The target is a RidA family protein from a Chloroflexota bacterium.

Target sequence: MEKKVIVPPGIDPSTMPYSPGVQAGNTLFASGALGVRDGALVGNDIVSQARQAMENLGAVLAAAGTSWDRVVKVNCYLVHPDRDFAGWNEVFREYFAENPPARTTVGATLPLAGALIEVDITAIV

Starting binder sequence: GITLDDLKKIVDKLEEMLSDPNVDYEEAMKYYRKNIRIFLKYPNKSDPEKRKYLRSLMRLRNSAERGYYRRLARRYRRRYGRSYGFYFH

Co-folded model of the target and the binder:
Amino acid sequence: MEKKVIVPPGIDPSTMPYSPGVQAGNTLFASGALGVRDGALVGNDIVSQARQAMENLGAVLAAAGTSWDRVVKVNCYLVHPDRDFAGWNEVFREYFAENPPARTTVGATLPLAGALIEVDITAIV
Amino acid sequence: GITLDDLKKIVDKLEEMLSDPNVDYEEAMKYYRKNIRIFLKYPNKSDPEKRKYLRSLMRLRNSAERGYYRRLARRYRRRYGRSYGFYFH
Repeated sequence: MEKKVIVPPGIDPSTMPYSPGVQAGNTLFASGALGVRDGALVGNDIVSQARQAMENLGAVLAAAGTSWDRVVKVNCYLVHPDRDFAGWNEVFREYFAENPPARTTVGATLPLAGALIEVDITAIV
Repeated sequence: GITLDDLKKIVDKLEEMLSDPNVDYEEAMKYYRKNIRIFLKYPNKSDPEKRKYLRSLMRLRNSAERGYYRRLARRYRRRYGRSYGFYFH
């Protein structure tokens, strides 16, 4: 079973100590994504950040030749879970309207000031 | 209220956008984002026609994303500068 590094367009992989995605056989593991675009958080609200985090994961899915309907697990880490769970659910439903993946959502501290959410996914290729 | 014909028109429009060889994939993805909410609000959630149109819309979203990143990959073939927020675990 081969291990393949998956890198979306425009990223220099030499600048990071980890891979945006790794494919092992037919299974893709994406690194946790934040609501960051071009080095900055896209806003200060859960919906804006969650959408951008999902777009960043979509780049990894596309680079692996797979899609949202083949995602089997989503892990989500919310800085303010009581406040932001509903907004996260709103975005989640936009991506997974039918046959949703397994999901875990928990509270966590994230090591970027202002970040509200981090998301990772596992998908079949 | 929202009708099945309204849902069909949404799917047909996105398909039309993606059939254009000069498609603006960002516009197509914005169209999906705006209109998926209409599907989520449709009152009979188990209606087989609604579910059929929803699956079509989701497949078209996947096609638009793939097209977007394929075109982006050509643009960034020799360049850097994009951050996707993948920087910890």

All structures and changes in binding described here were predicted by computation, and none was checked by experiment.

## Design 1: S83K + Y84Q

Both substitutions lay in the binder's C-terminal tail. S83 had rested against target D38, while Y84 had packed on target P8, I11, N56 and A59 and hydrogen-bonded with P9 and N56. The calculation disfavored the pair relative to the starting design.

K83 only grazed target G10 and D38, and Q84 kept just I11. The tail gained backbone hydrogen bonds farther along but lost one to target G10. Glutamine probably could not replace the ring's broad contact in this pose, although the two effects were not separated.

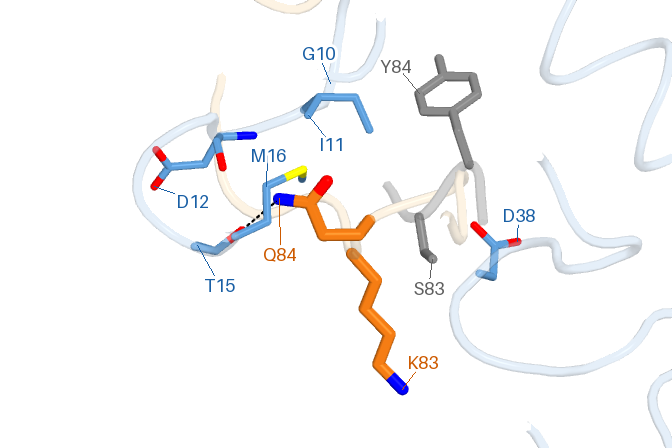
S83K + Y84Q near target G10, I11 and D38, with the old binder overlaid on the new pose (old side chains gray, new ones orange, target residues blue). Only one of the repeated predictions is pictured each time, with dashes for its possible hydrogen bonds; the discussion ignores those that don't recur across predictions.

## Design 2: F86R

In the starting binder's tail, F86 had nestled among target I11, P20, A33, N56 and V60, with its backbone hydrogen-bonded to Y18. Arginine here was disfavored by the calculation.

R86 found no stable contact, the binder shifted, and hydrogen bonds to target D69 and G10 disappeared. A charged side chain was probably a poor match for the mostly nonpolar pocket that this position occupied in the starting pose.

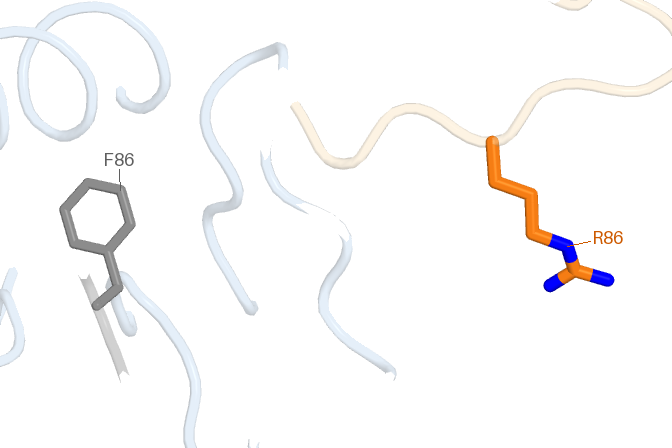
F86R, with the old binder overlaid on the new pose and no target residue near enough to draw.

## Design 3: I36F

I36, in the binder's second helix, had packed against target E94. The calculation strongly disfavored phenylalanine in its place.

No reliable pose emerged, so new contacts could not be assigned. Glutamate has a short nonpolar stretch beneath its charged tip, and isoleucine may have fitted against it in a way that a larger, rigid ring could not.

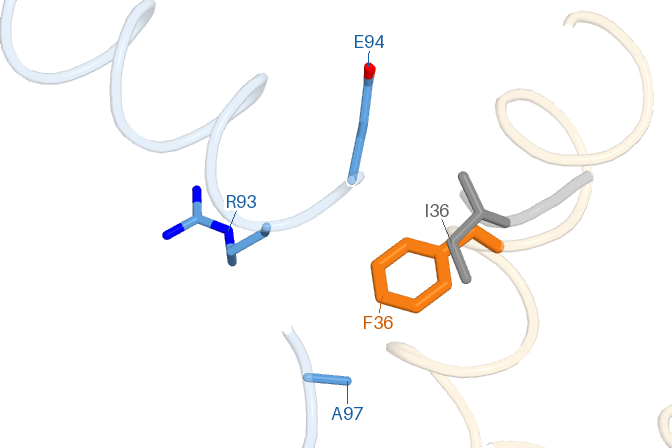
I36F beside target R93, E94 and A97.

## Design 4: I36K + Y69R

This design replaced I36, the neighbor of target E94, together with Y69 in the binder's third helix. Y69 had lain across target G58, A59 and A62 and hydrogen-bonded to the backbone of E55. The combination was heavily disfavored by the calculation.

The binder could not be placed with confidence. Two packing residues had become flexible and charged, and either change could have been responsible. Putting lysine near a glutamate was evidently not enough to compensate.

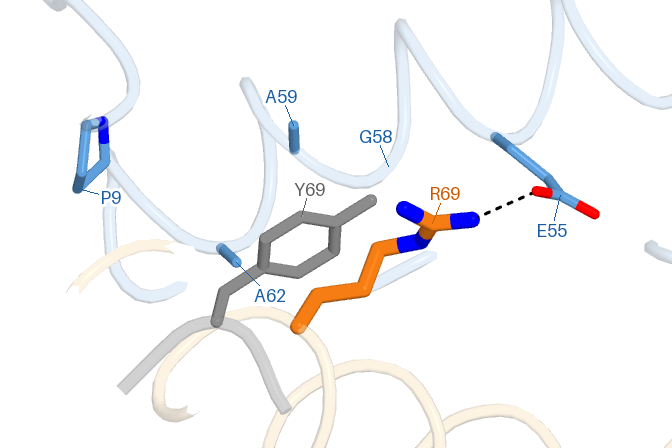
Y69R beside target E55, G58, A59 and A62.

## Design 5: G85M

G85, in the binder's tail, had formed a backbone-to-backbone hydrogen bond with target L34. The calculation disfavored methionine, so the starting binder remained the best design so far.

M85 packed on target N56, but the backbone bond was gone, and binder Y80, R82 and Y84 each lost a packing contact. Glycine permits close approaches and unusual backbone angles, so adding a side chain may have dislodged the surrounding loop.

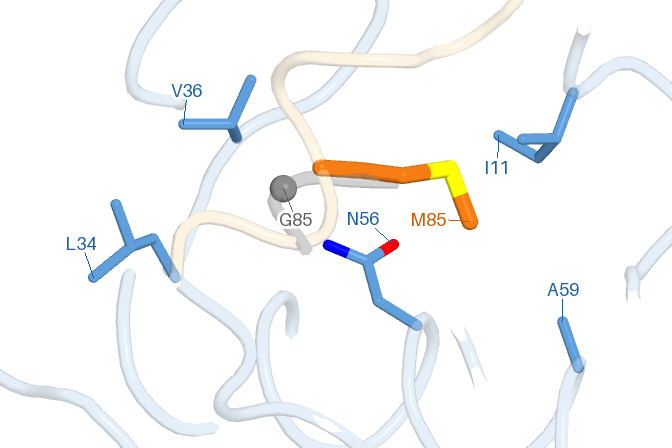
G85M near target L34, V36 and N56.

## Design 6: Y32A

Y32, in the binder's second helix, had hydrogen-bonded to the backbone of target E94. Alanine was strongly favored by the calculation, and this became the best design so far, carrying Y32A forward.

A32 made no lasting contact, but the binder settled differently. Binder R33 gained packing on target E55 and left the like-charged target R51. Binder R37 gained packing on target R51 and E94 while losing its salt bridge to E90. The tail also rearranged, with F88 taking the pocket formerly held by F86. The bulky tyrosine may have obstructed a better seating of the helix, at a cost greater than its hydrogen bond was worth.

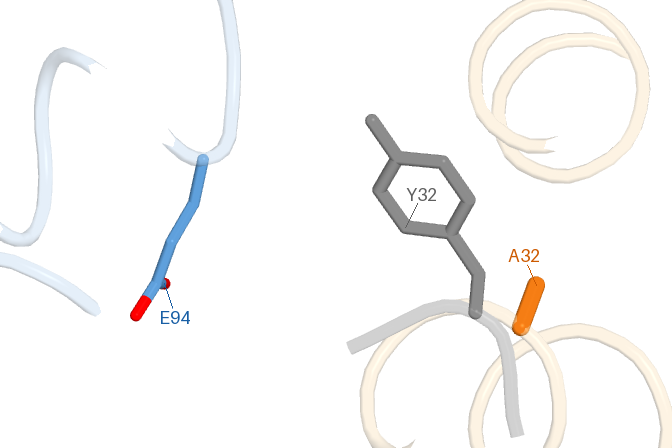
Y32A beside target E94.

## Design 7: Y84W + F88D

In the Y32A binder, tail residue Y84 only brushed target G39. F88 packed on target I11, P20, S31, A33, N56 and V60, and its backbone bonded to Y18. The calculation was essentially indifferent to the pair, which was not kept.

Neither new residue held a contact, the pose moved, and binder Y87 and H89 lost their hydrogen bonds to the target. The contacts do not explain why so much could be lost at no apparent cost, but the result suggested that this pocket was now dispensable.

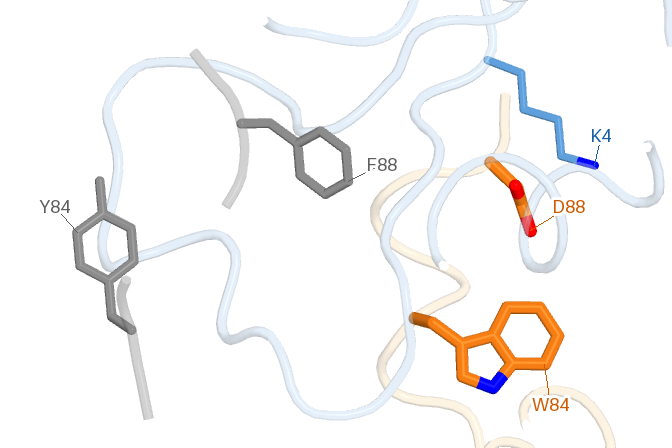
Y84W + F88D with target K4, the old binder overlaid on the new pose.

## Design 8: K50Y + F86G

K50, in the binder's third helix, had no persistent target contact, and tail residue F86 now packed only on target L112. The calculation favored this pair over Y32A alone. Both substitutions joined Y32A in the new best design so far.

Neither Y50 nor G86 engaged the target. The pose shifted, and binder Y69 gained packing on target G58, while binder M58 left target Y95 and binder Y87 lost two hydrogen bonds. A looser tail may have let the helices settle, but the contacts offered no clear explanation, and neither substitution could be credited alone.

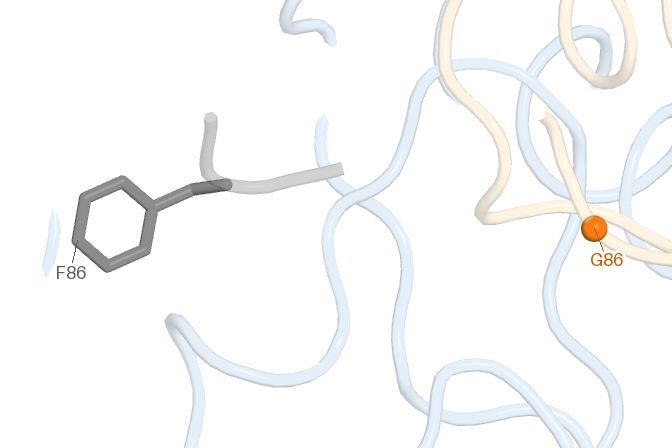
F86G, with the old binder overlaid on the new pose and no target residue within drawing range.

## Design 9: I36A + Y84K

Binder I36 still packed on target E94, whereas Y84 in the tail made only glancing contact with target V7 and A63. Against the best design so far, this pair was sharply disfavored by the calculation.

No dependable pose was found. Since Y84 had been contributing little contact, the shortened side chain at 36 was the likelier cause. Larger, charged and smaller replacements of I36 had now all accompanied loss of the pose, though only I36F had been tested alone.

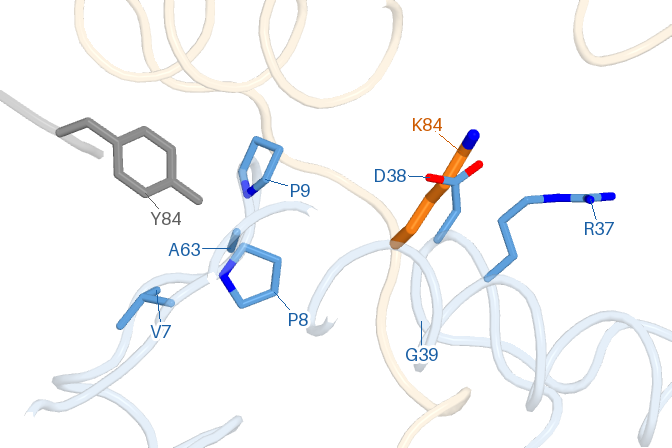
Y84K near target V7, P9 and A63, with the variant overlaid on the earlier design's pose.

## Design 10: R61K + Y76M

Both positions lay in the binder's third helix. R61 had hydrogen-bonded to the backbone of target E94 and packed on Y95, while Y76 had covered target P9 and G10. The calculation disfavored the change.

The binder moved, K61 barely reached target W68 and Y95, and M76 retained only P9. Lysine preserves arginine's charge but lacks its flat, hydrogen-bonding guanidinium group, and methionine lacks tyrosine's broad face. Either loss could have mattered.

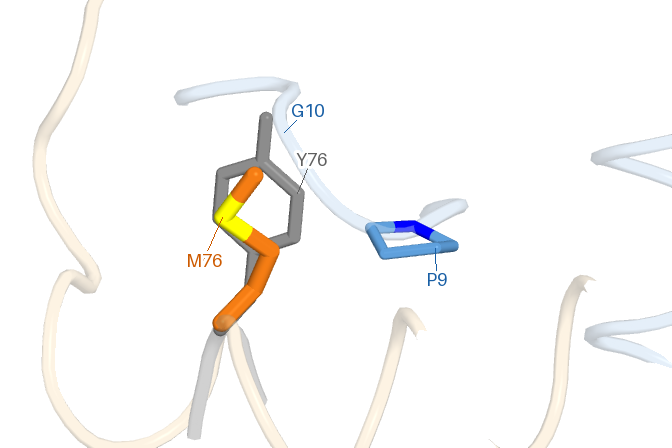
Y76M beside target P9 and G10.

## Design 11: Y69W

Binder Y69 had covered target G58, A59 and A62, with a hydrogen bond to the backbone of E55. Tryptophan was neither favored nor disfavored by the calculation, and tyrosine stayed.

In a shifted pose, W69 packed on target P9, A59 and A62 without the hydrogen bond. Glycine and alanine leave a flat patch on a helix that suits an aromatic ring, and the added proline contact may have offset what was lost.

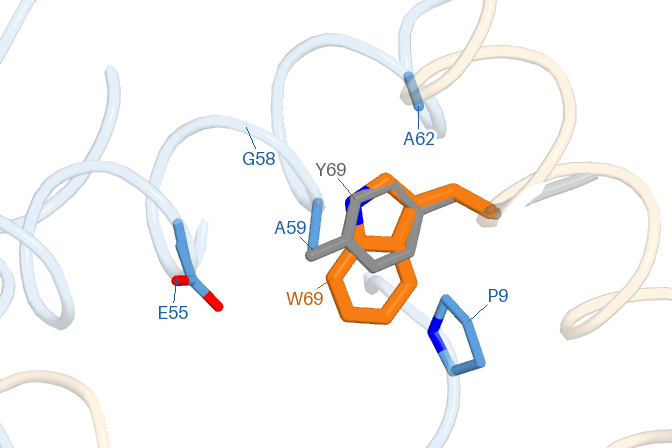
Y69W among target P9, E55, G58, A59 and A62.

## Design 12: R61K + E65I

Binder R61 had engaged target E94 and Y95, and E65, one helical turn away, had hydrogen-bonded to target W68. Together these substitutions were strongly disfavored by the calculation.

The pose became too uncertain to interpret. Isoleucine's side chain cannot accept a hydrogen bond, so two neighboring polar anchors were probably compromised at once. The outcome was poorer than in design 10, which shared R61K, pointing toward E65I without isolating it.

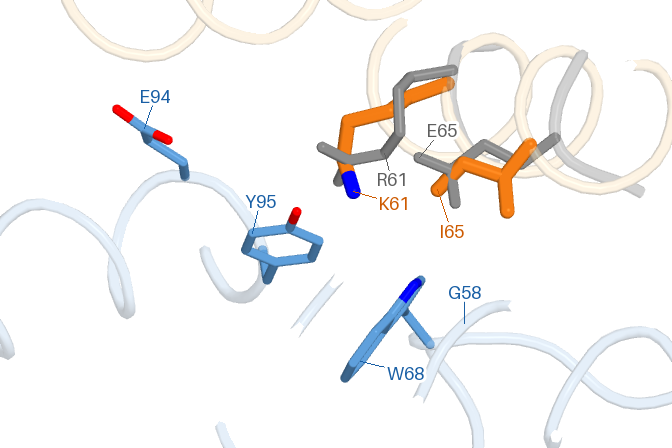
R61K + E65I near target W68, E94 and Y95.

## Design 13: M58R

M58, in the binder's third helix, had packed on target E94 and A97. The calculation disfavored arginine here.

R58 hydrogen-bonded to the backbone of target R93 and E94, and the tail picked up some packing. However, the pose shifted and binder E65 lost its bond to target W68. The new interactions apparently did not repay the loss of that bond and of methionine's nonpolar fit.

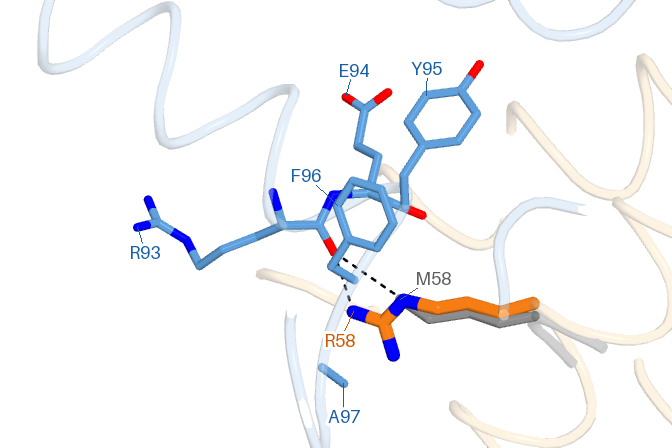
M58R beside target R93, E94 and A97.

## Design 14: Y76W + Y84M

Y76, in the binder's third helix, had packed on target P9 and G10, while tail residue Y84 skimmed target V7 and A63. The calculation rated the pair about level with the best design so far, and it was not adopted.

W76 kept both contacts, consistent with another aromatic ring suiting this proline and glycine surface. M84 made a backbone hydrogen bond with target G10, but the binder shifted and its E65 lost the bond to target W68. Gains and losses may have canceled.

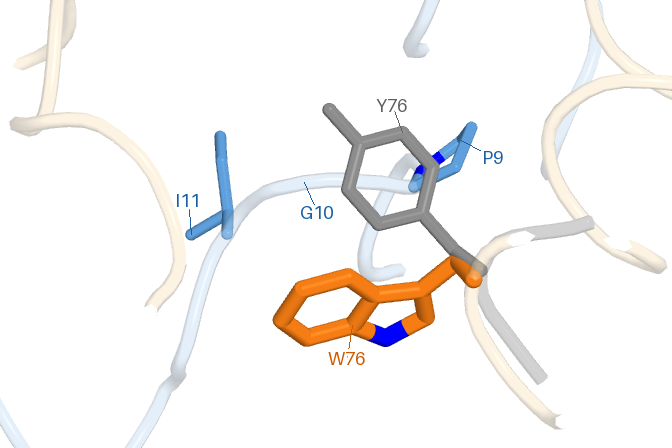
Y76W beside target P9, G10 and I11.

## Design 15: T3S + Y69R

T3, near the binder's N-terminus, had no steady contact, while Y69 lay on target G58, A59 and A62 and bonded to the E55 backbone. This design was heavily disfavored by the calculation.

S3 remained unengaged. R69 kept the hydrogen bond and the packing on target G58 and A59, but lost A62. The pose moved, and although the tail gained contacts, binder L72 and Y76 both left target P9. Y69R was the more plausible cause. Alongside Y69W, this suggested that an aromatic ring mattered more here than the hydrogen bond.

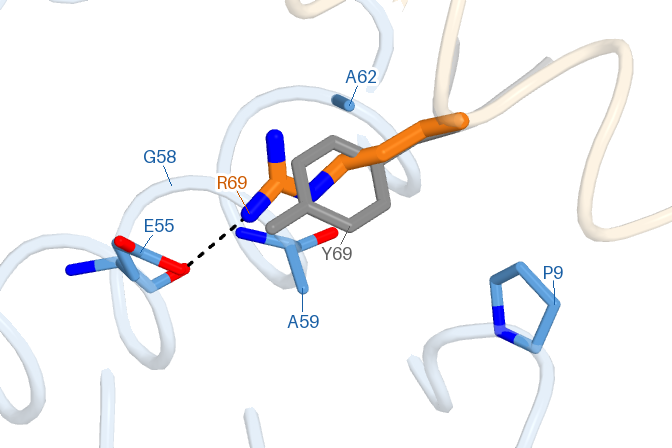
Y69R near target P9, E55, G58, A59 and A62.

## Design 16: L54F + M58E

These positions sat one turn apart in the binder's third helix. L54 no longer had a stable target contact, and M58 packed on target E94 and A97. The calculation strongly disfavored the pair.

No trustworthy pose resulted. Glutamate at 58 would have put a negative charge near target E94, making repulsion a likely contributor, though crowding by F54 could not be excluded.

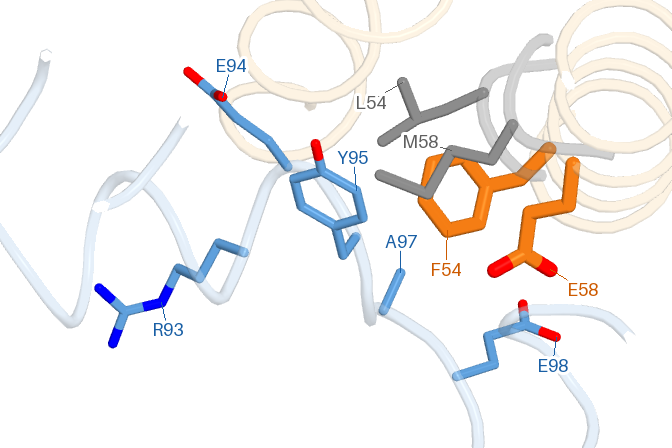
L54F + M58E near target E94, A97 and E98.

## Design 17: M58K + E65R

Binder M58 had supplied packing on target E94 and A97, and binder E65 the hydrogen bond to target W68. The combination was disfavored by a wide margin in the calculation.

The binder had no well-defined placement. Arginine cannot take over glutamate's role as a hydrogen-bond acceptor, and lysine brought charge to a position where neither sign had helped. Both may have contributed.

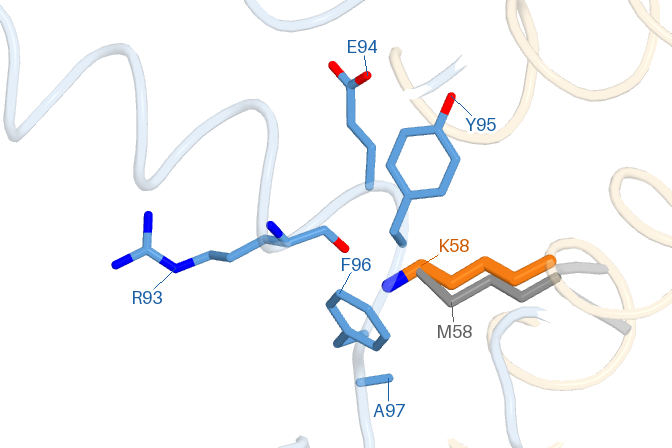
M58K near target R93, E94 and A97, with the variant overlaid on the earlier design's pose.

## The final design and the target's preferences

Design 8, carrying Y32A + K50Y + F86G, was the best overall. The calculation strongly favored it over the starting binder, and its interface was predicted with confidence.

Final binder sequence: GITLDDLKKIVDKLEEMLSDPNVDYEEAMKYARKNIRIFLKYPNKSDPEYRKYLRSLMRLRNSAERGYYRRLARRYRRRYGRSYGGYFH

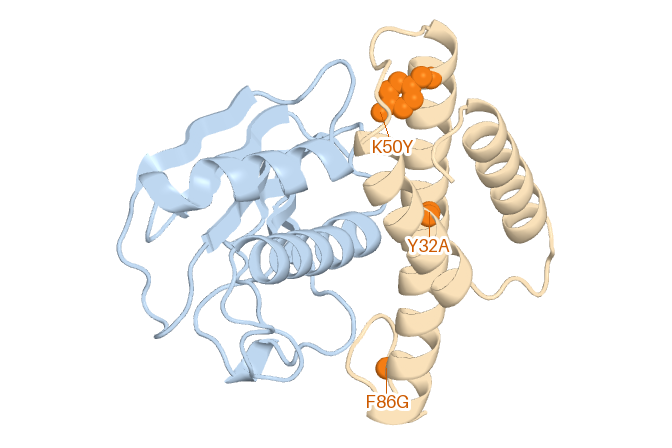
The final complex, with the target pale blue, the binder pale orange and the side chains that differ from the start as orange spheres.

The predictions favored an interface carried by the binder's second and third helices, with the tail making no steady contact in the end. Around target E94, they favored medium-sized nonpolar side chains, I36 and M58, together with a small alanine at binder position 32. Binder R61 and E65 supplied hydrogen bonds to the target's E94 backbone and W68. Aromatic rings suited binder position 69, over target G58, A59 and A62, and position 76, over target P9 and G10; tyrosine or tryptophan appeared acceptable at each. Salt bridges from binder R33 to target E55, R37 to E94, and R51 and R55 to E98 completed the modelled interface, though substitutions never tested them.

The predictions argued against replacing binder I36, putting charge at 58 or 69, and, less certainly because they changed only in pairs, replacing R61 or E65. They favored preserving the fit of the helices over adding tail contacts or isolated hydrogen bonds.